The binding site on this DUF2087 domain-containing protein from Bacillota posed a problem of mixed charge. Acidic side chains lay close to arginines, on helices bordered by glycine-containing loops, so a binder had to fit an uneven surface while making up for the water it displaced from polar groups. Every structure and effect described here was predicted, and none was measured.

Target sequence: MKEILKNFLDGNGVLTAFPAKRKMKLYALCYLAEKIGKDRVYSEAEINSLLCEWHSFGDPATLRRELYTHCFINRSPDGSKYRREQELPSVEELEKNYC

Starting minibinder of 94 residues: MSRLERLIEELRREKRALGAKYGLTNPEYYEANEIWDNADHLTAYADAIADPKYSGIREKVMKMAQKRVDELETFEGTEFAKIAKEIREAAGLQ

Here is the predicted structure of the unmutated complex.
Amino acid sequence: MKEILKNFLDGNGVLTAFPAKRKMKLYALCYLAEKIGKDRVYSEAEINSLLCEWHSFGDPATLRRELYTHCFINRSPDGSKYRREQELPSVEELEKNYC
Amino acid sequence: MSRLERLIEELRREKRALGAKYGLTNPEYYEANEIWDNADHLTAYADAIADPKYSGIREKVMKMAQKRVDELETFEGTEFAKIAKEIREAAGLQ
């Protein structure tokens, strides 16, 4: 993921912009999802804080929404609890199924 | 606790109540989904406006927050429109 995303990451692996193109967007979302613990329930504040460690443009709500929309994370109906999907797509699966 | 902080918490509670009522994955509830999404974004942006960690991008965050306040105020007669108007004032938005 890091090599594919090199133009969107700084030297510390922090996402500096959200890609506009679908393919690169999905790679960025998968990269962020890899930072989320798969066996933990996160509050809204906790997931926002984690996303803020890994992006620099002040928009964790958009990233969280995109992660949910593309099925990298699940949430409770009221939006108070978030959990990562157990299985994340590989680069090959993203290229085959999302492009 | 500041007025802005209380308003953010009120918005968060209203957002969560809306989500619990409609289960916000159902496309038949388009208006509720739109309100929830705007409230969700505004909550995050308003938290960031007061946070020194974001001082270097504060103007960008305020612009994003203002867009969400503008959207929420279009839902006239709702608690969300009322809270959004109060957040505009408390956060110093245009």

Below, the target's residues are always marked as such, and all others belong to the binder. At the start, R12, K15 and R16 on helix 1 formed salt bridges with target E44. On helix 2, D37 paired with target R65 and D40 with target R64, while H41 hydrogen-bonded to target T62 and Y45 to target D59. Each candidate was compared with the parent, meaning the best design so far.

## Candidate 1: G19L, D37L, I57V

Together, G19L, D37L and I57V were predicted to diminish binding sharply. In the parent, G19 on helix 1 grazed target P77 and D78, D37 paired with target R65, and loop residue I57 rested against target F57. Leucine could not keep that salt bridge, but the candidate had no reliable placement from which to judge the cause. The parent stayed.

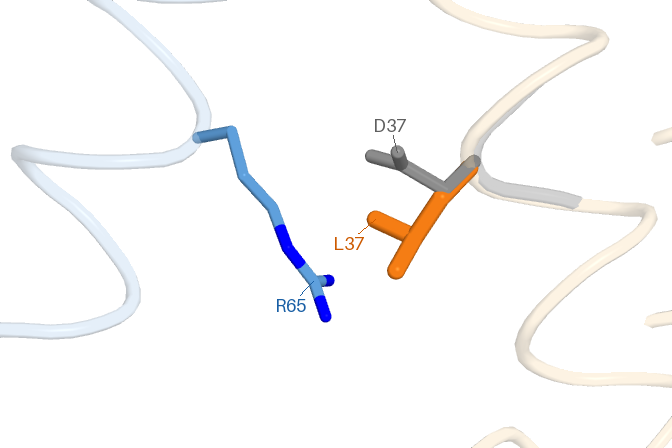
D37L overlaid on the parent's pose near target R65, with the old side chain gray, the new one orange and target residues blue. These views use one predicted model apiece and draw its polar contacts as dashes; the discussion ignores those that don't recur across predictions.

## Candidate 2: G19V, T25W, D37H

With G19V, T25W and D37H, the modelled interface deteriorated severely, and the swaps were dropped. No dependable binding arrangement emerged. Histidine removed the negative charge facing target R65, while valine and tryptophan added bulk where G19 had skimmed target P77 and D78, and loop residue T25 target Y68. Any of these could have contributed.

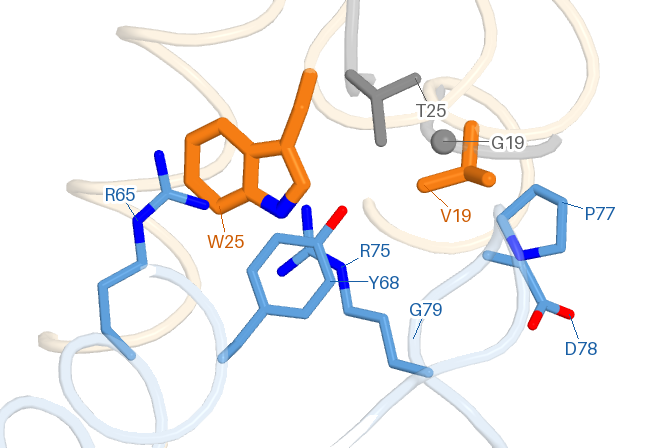
T25W and G19V overlaid on the parent's pose near target Y68, P77 and D78.

## Candidate 3: R16Y, T25D, Q66S

R16Y, T25D and Q66S were predicted to boost binding greatly, and all were carried forward. R16 had paired with target E44 and touched target S80. Tyrosine instead hydrogen-bonded to that glutamate and lay against target E44, D78, G79 and S80, a plausible seat for a flat ring. D25 gained salt bridges with target R65 and R75, while position 66 on helix 3 remained outside the interface. This comparison alone could not divide the credit.

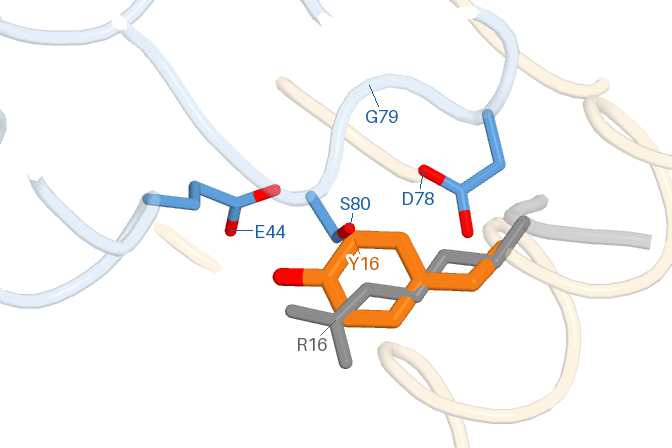
R16Y beside target E44, D78, G79 and S80.

## Candidate 4: V61Y

V61Y made the modelled interface deteriorate badly and was discarded. On helix 3, valine had only brushed target G58, whereas tyrosine pressed against it. Meanwhile, A44 lost its packing with target P60, Y45 its packing with target D59, and K53 its hydrogen bond to the backbone of target C52. The larger ring may have wedged its neighbours away.

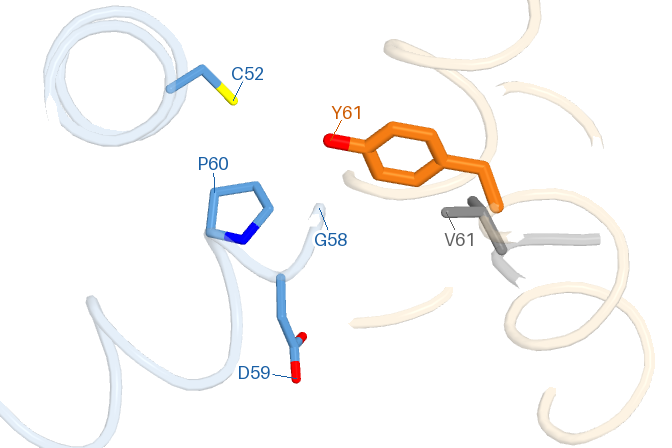
V61Y near target C52, G58, D59 and P60.

## Candidate 5: Y16F, L24Y, Y45F

Combining Y16F, L24Y and Y45F was predicted to diminish binding steeply, so the parent remained. The phenylalanines lacked the hydroxyls that could hydrogen-bond to target E44 and D59, and tyrosine enlarged a loop residue that had nestled against target R75, P77 and D78. The candidate could not be placed with confidence, leaving both lost bonding and crowding as possibilities.

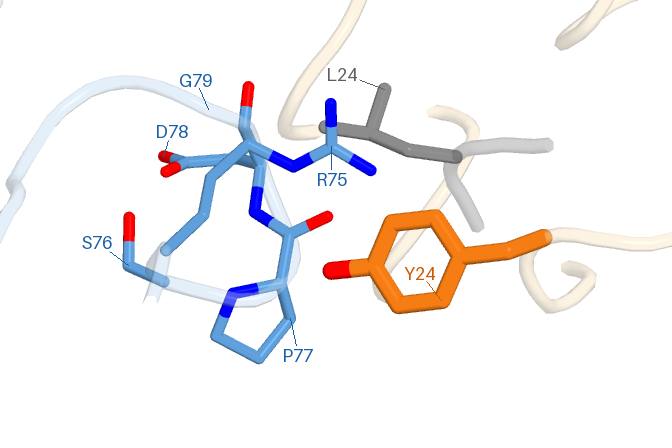
L24Y overlaid on the parent's pose near target R75, P77 and D78.

## Candidate 6: Y30P, D47E

The modelled interface improved with Y30P and D47E, and this candidate became the parent. Neither helix 2 position had held a steady contact before. Glutamate, one methylene longer than aspartate, now reached target N48 with a hydrogen bond, while P30 stayed out of contact. The added reach may have helped, although it was not tested alone. Elsewhere, K53 let go of target C52 and Y54 of target G58.

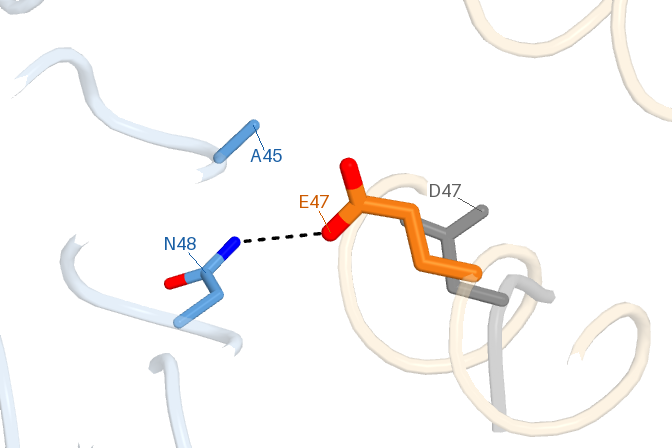
D47E beside target A45 and N48.

## Candidate 7: Y16R

Restoring arginine through Y16R was predicted to diminish binding greatly, so tyrosine stayed. Arginine kept the packing against target S80 but gave up the contacts with target E44, D78 and G79, and K15 came near the like charge of target R64. This lone swap suggested that Y16 had supplied much of the gain in candidate 3.

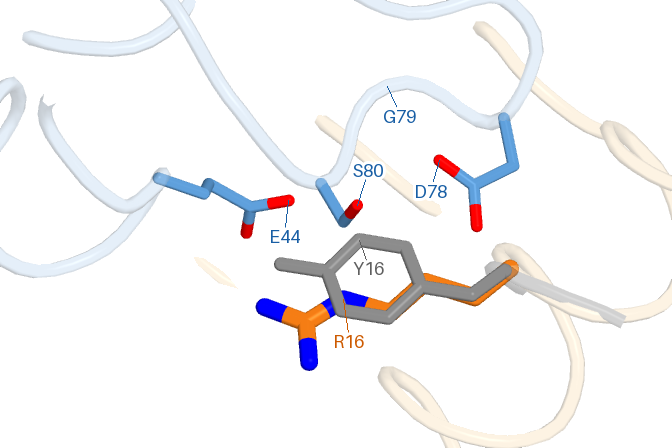
Y16R beside target E44, D78, G79 and S80.

## Candidate 8: T43I, R58K

T43I and R58K left predicted binding about level and were not kept. Position 43 on helix 2 only skimmed target E44 with either side chain, and position 58 on helix 3 made no lasting contact. Y16 lost its hydrogen bond to target E44, hinting that its ring mattered more than its hydroxyl, though new packing between A44 and target A61 may have compensated.

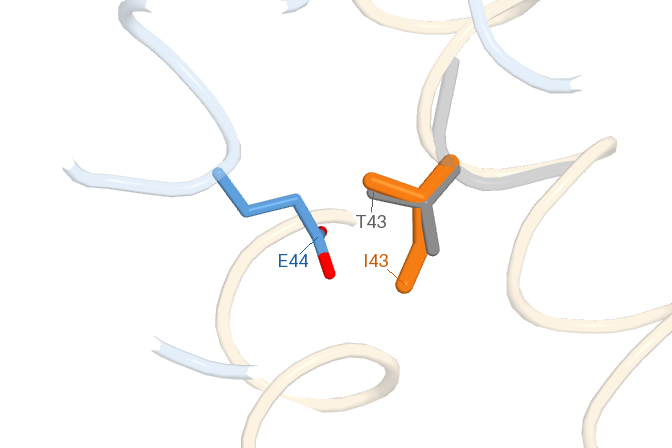
T43I near target E44.

## Candidate 9: K15D

After K15D, the modelled interface deteriorated drastically, and lysine was retained. K15 had formed a salt bridge with target E44, and the variant found no convincing position on the target. Putting a short acid opposite a glutamate probably turned attraction into repulsion.

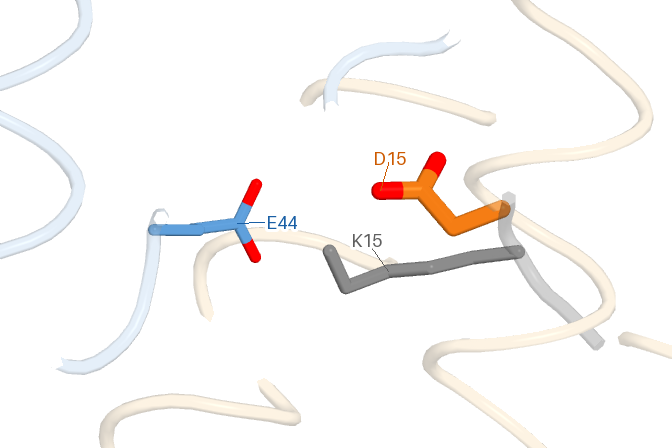
K15D near target E44.

## Candidate 10: D25S, H41Y

The modelled interface held steady under D25S and H41Y, and the parent stood. Serine surrendered the salt bridges with target R65 and R75. Y41 hydrogen-bonded to target R65 instead of target T62 and lay against target A61, T62 and R65, while D40 also paired with that arginine. These gains may have balanced the losses.

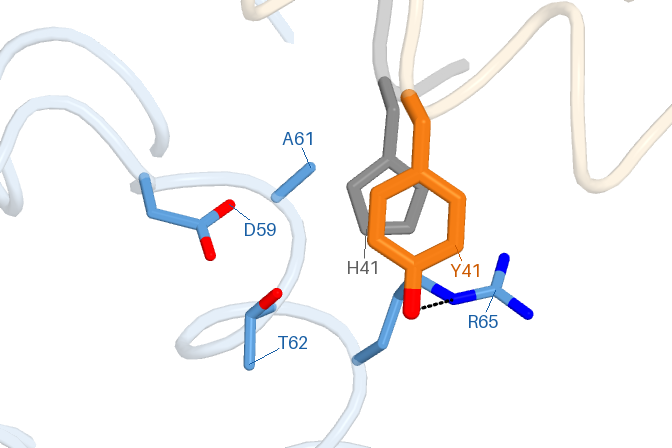
H41Y beside target A61, T62 and R65.

## Candidate 11: A20H, D25L, D37W

A20H, D25L and D37W were predicted to diminish binding severely and were set aside. Greasy side chains replaced the acids facing target R65 and R75, and histidine enlarged a helix 1 position that had just reached target D78. The arginines may have been left short of partners, but the complex was too uncertain to show this.

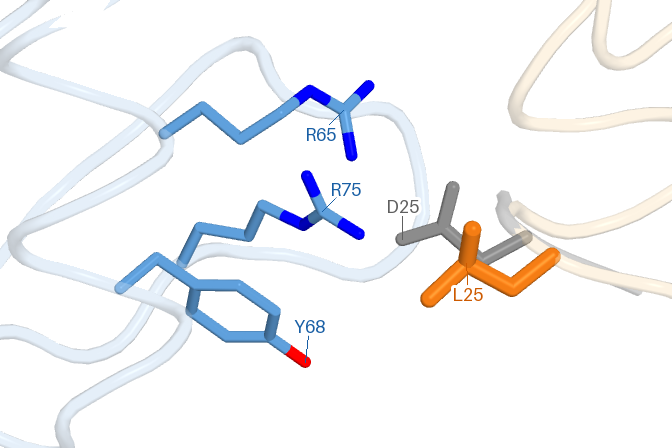
D25L overlaid on the parent's pose near target R65, Y68 and R75.

## Candidate 12: Y16N, D25E, D40W

The modelled interface deteriorated greatly with Y16N, D25E and D40W, none of which was kept. E25 preserved the salt bridges with target R65 and R75, but N16 hardly reached the patch that tyrosine had covered. W40 traded the salt bridge with target R64 for packing against target R64, R65 and Y82 and new hydrogen bonds. The binder shifted, and H41 lost its hydrogen bond to target T62. Given candidate 7, losing Y16 was a likely contributor.

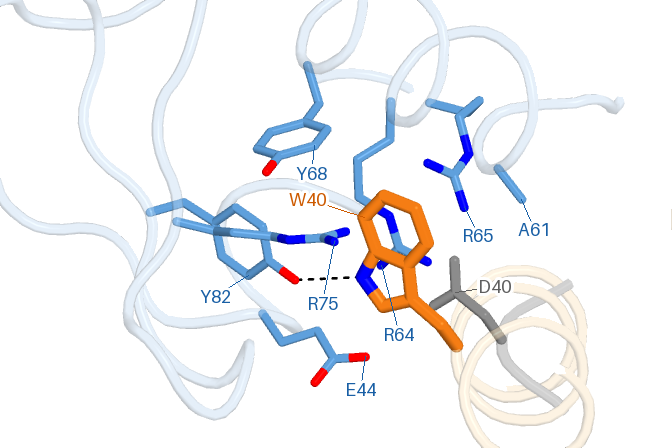
D40W among target E44, R64, R65 and Y82.

## Candidate 13: A48L

A48L was predicted to boost binding and was carried forward. Alanine on helix 2 had made no steady contact, whereas leucine settled against target C52, G58 and P60. Its longer, branched side chain apparently suited this uncharged patch well enough to outweigh the loss of packing between A44 and target P60.

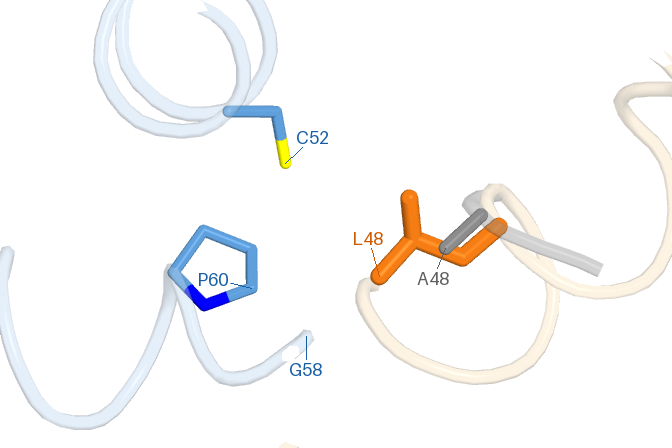
A48L beside target C52, G58 and P60.

## Candidate 14: I57V

Predicted binding scarcely moved with I57V, and the parent stayed. By now I57 only grazed target S56 and G58. Valine still brushed the serine, and V61 settled against target G58. Although the parent differed, this tolerance pointed toward G19L or D37L as the trouble in candidate 1.

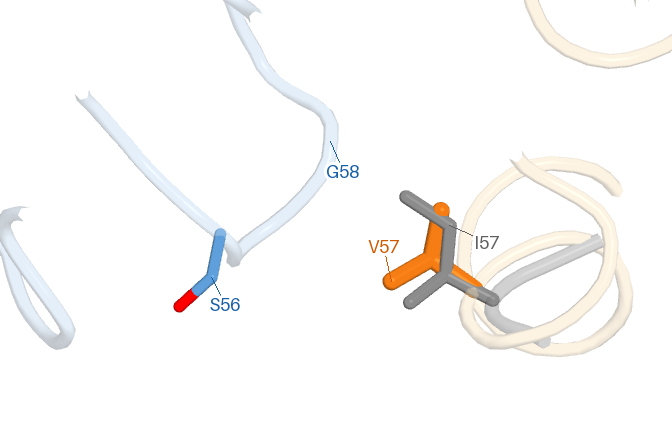
I57V near target S56 and G58.

## Candidate 15: E47S, M64Q

E47S and M64Q made no appreciable difference to the modelled interface and were not adopted. They removed only glancing contacts, those of E47 with target A45 and N48 and of M64 on helix 3 with target F57 and G58. The hydrogen bond from E47 had already faded in this parent, so there was probably little to lose.

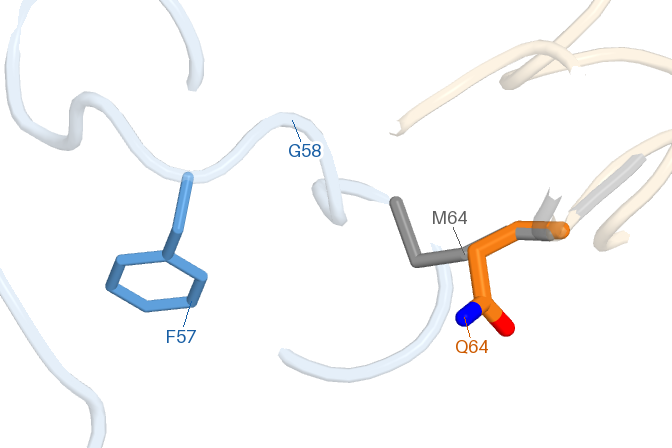
M64Q near target F57 and G58.

## Candidate 16: L24P, D25L, E47R

L24P, D25L and E47R were predicted to diminish binding sharply and were rejected. None of the new residues held a steady contact, so the binder's loop lost its packing against target R75, P77 and D78 along with its salt bridges. The binder moved, parting L48 from target C52 and P60, and Y54 from target C52. Proline may have reshaped the loop, though its effect was not isolated.

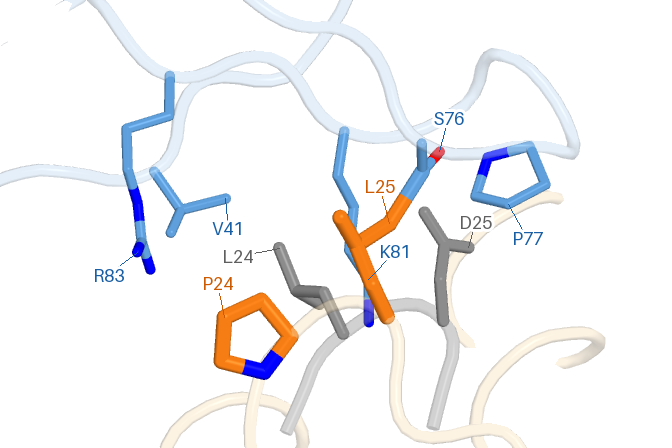
L24P and D25L, with the parent overlaid on the new pose, near target V41, S76, P77, K81 and R83.

## Candidate 17: D25Q

With D25Q, predicted binding was essentially unchanged, and aspartate stayed. Glutamine replaced the salt bridges with a hydrogen bond to target R75, and L24 slipped off target P77. However, D37 and H41 now leaned on target R65, and D40 paired with it. The charge at position 25 thus seemed dispensable when neighbours could attend to that arginine.

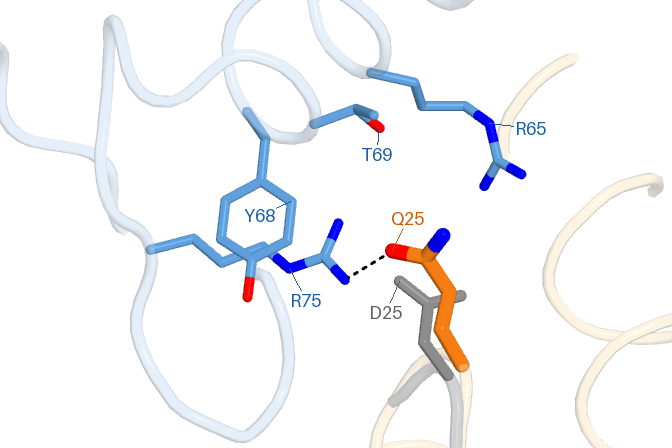
D25Q near target R65, Y68 and R75.

## Candidate 18: A20L, D25F, A44L

Under A20L, D25F and A44L, the modelled interface deteriorated steeply, and the parent was kept. Phenylalanine removed the charge facing target R65 and R75. The leucines added bulk where A20 had grazed target D78, and A44 on helix 2 target N48, P60 and A61. Crowding was plausible, but no trustworthy complex emerged to confirm it.

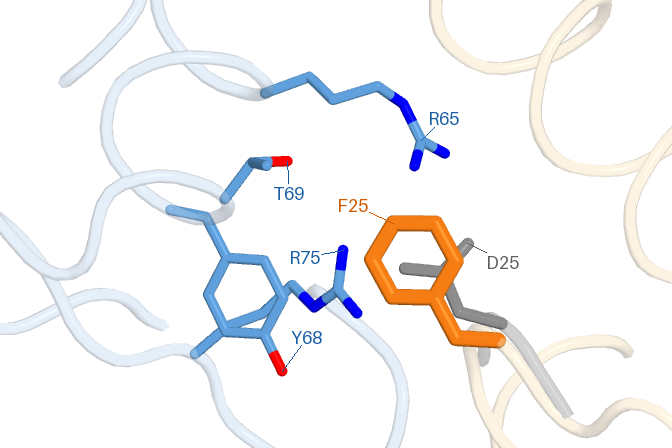
D25F overlaid on the parent's pose near target R65, Y68 and R75.

## What the predictions favored

Candidate 13 was the best overall. Its accumulated swaps, R16Y, T25D, Y30P, D47E, A48L and Q66S, were together predicted to boost binding greatly over the start.

Final sequence: MSRLERLIEELRREKYALGAKYGLDNPEYPEANEIWDNADHLTAYAELIADPKYSGIREKVMKMASKRVDELETFEGTEFAKIAKEIREAAGLQ

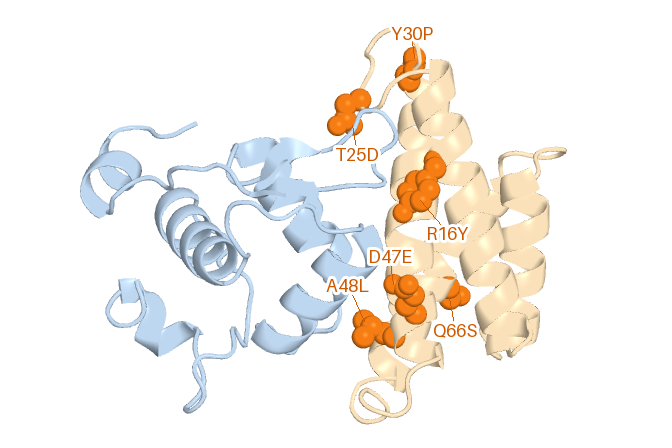
The final complex, with the target pale blue, the binder pale orange and side chains that differ from the start as orange spheres.

The clearest preferences came from lone swaps. The predictions favored a positive side chain at 15 facing target E44, tyrosine at 16 lying across target D78 to S80, and leucine at 48 against target C52, G58 and P60. Position 25 accepted an acid or a neutral polar side chain near target R75.

The rest of the modelled interface drew on R12 facing target E44, acids at 37 and 40 facing target R65 and R64, hydrogen bonds from H41 and Y45, and packing from L24 and Y54, although none of these was tested alone. The predictions argued against an acid at 15, arginine at 16 and a bulky ring at 61. Less certainly, because those swaps came in groups, they also disfavored greasy replacements at 25 and 37, replacing L24, and enlarging positions 19, 20 and 44.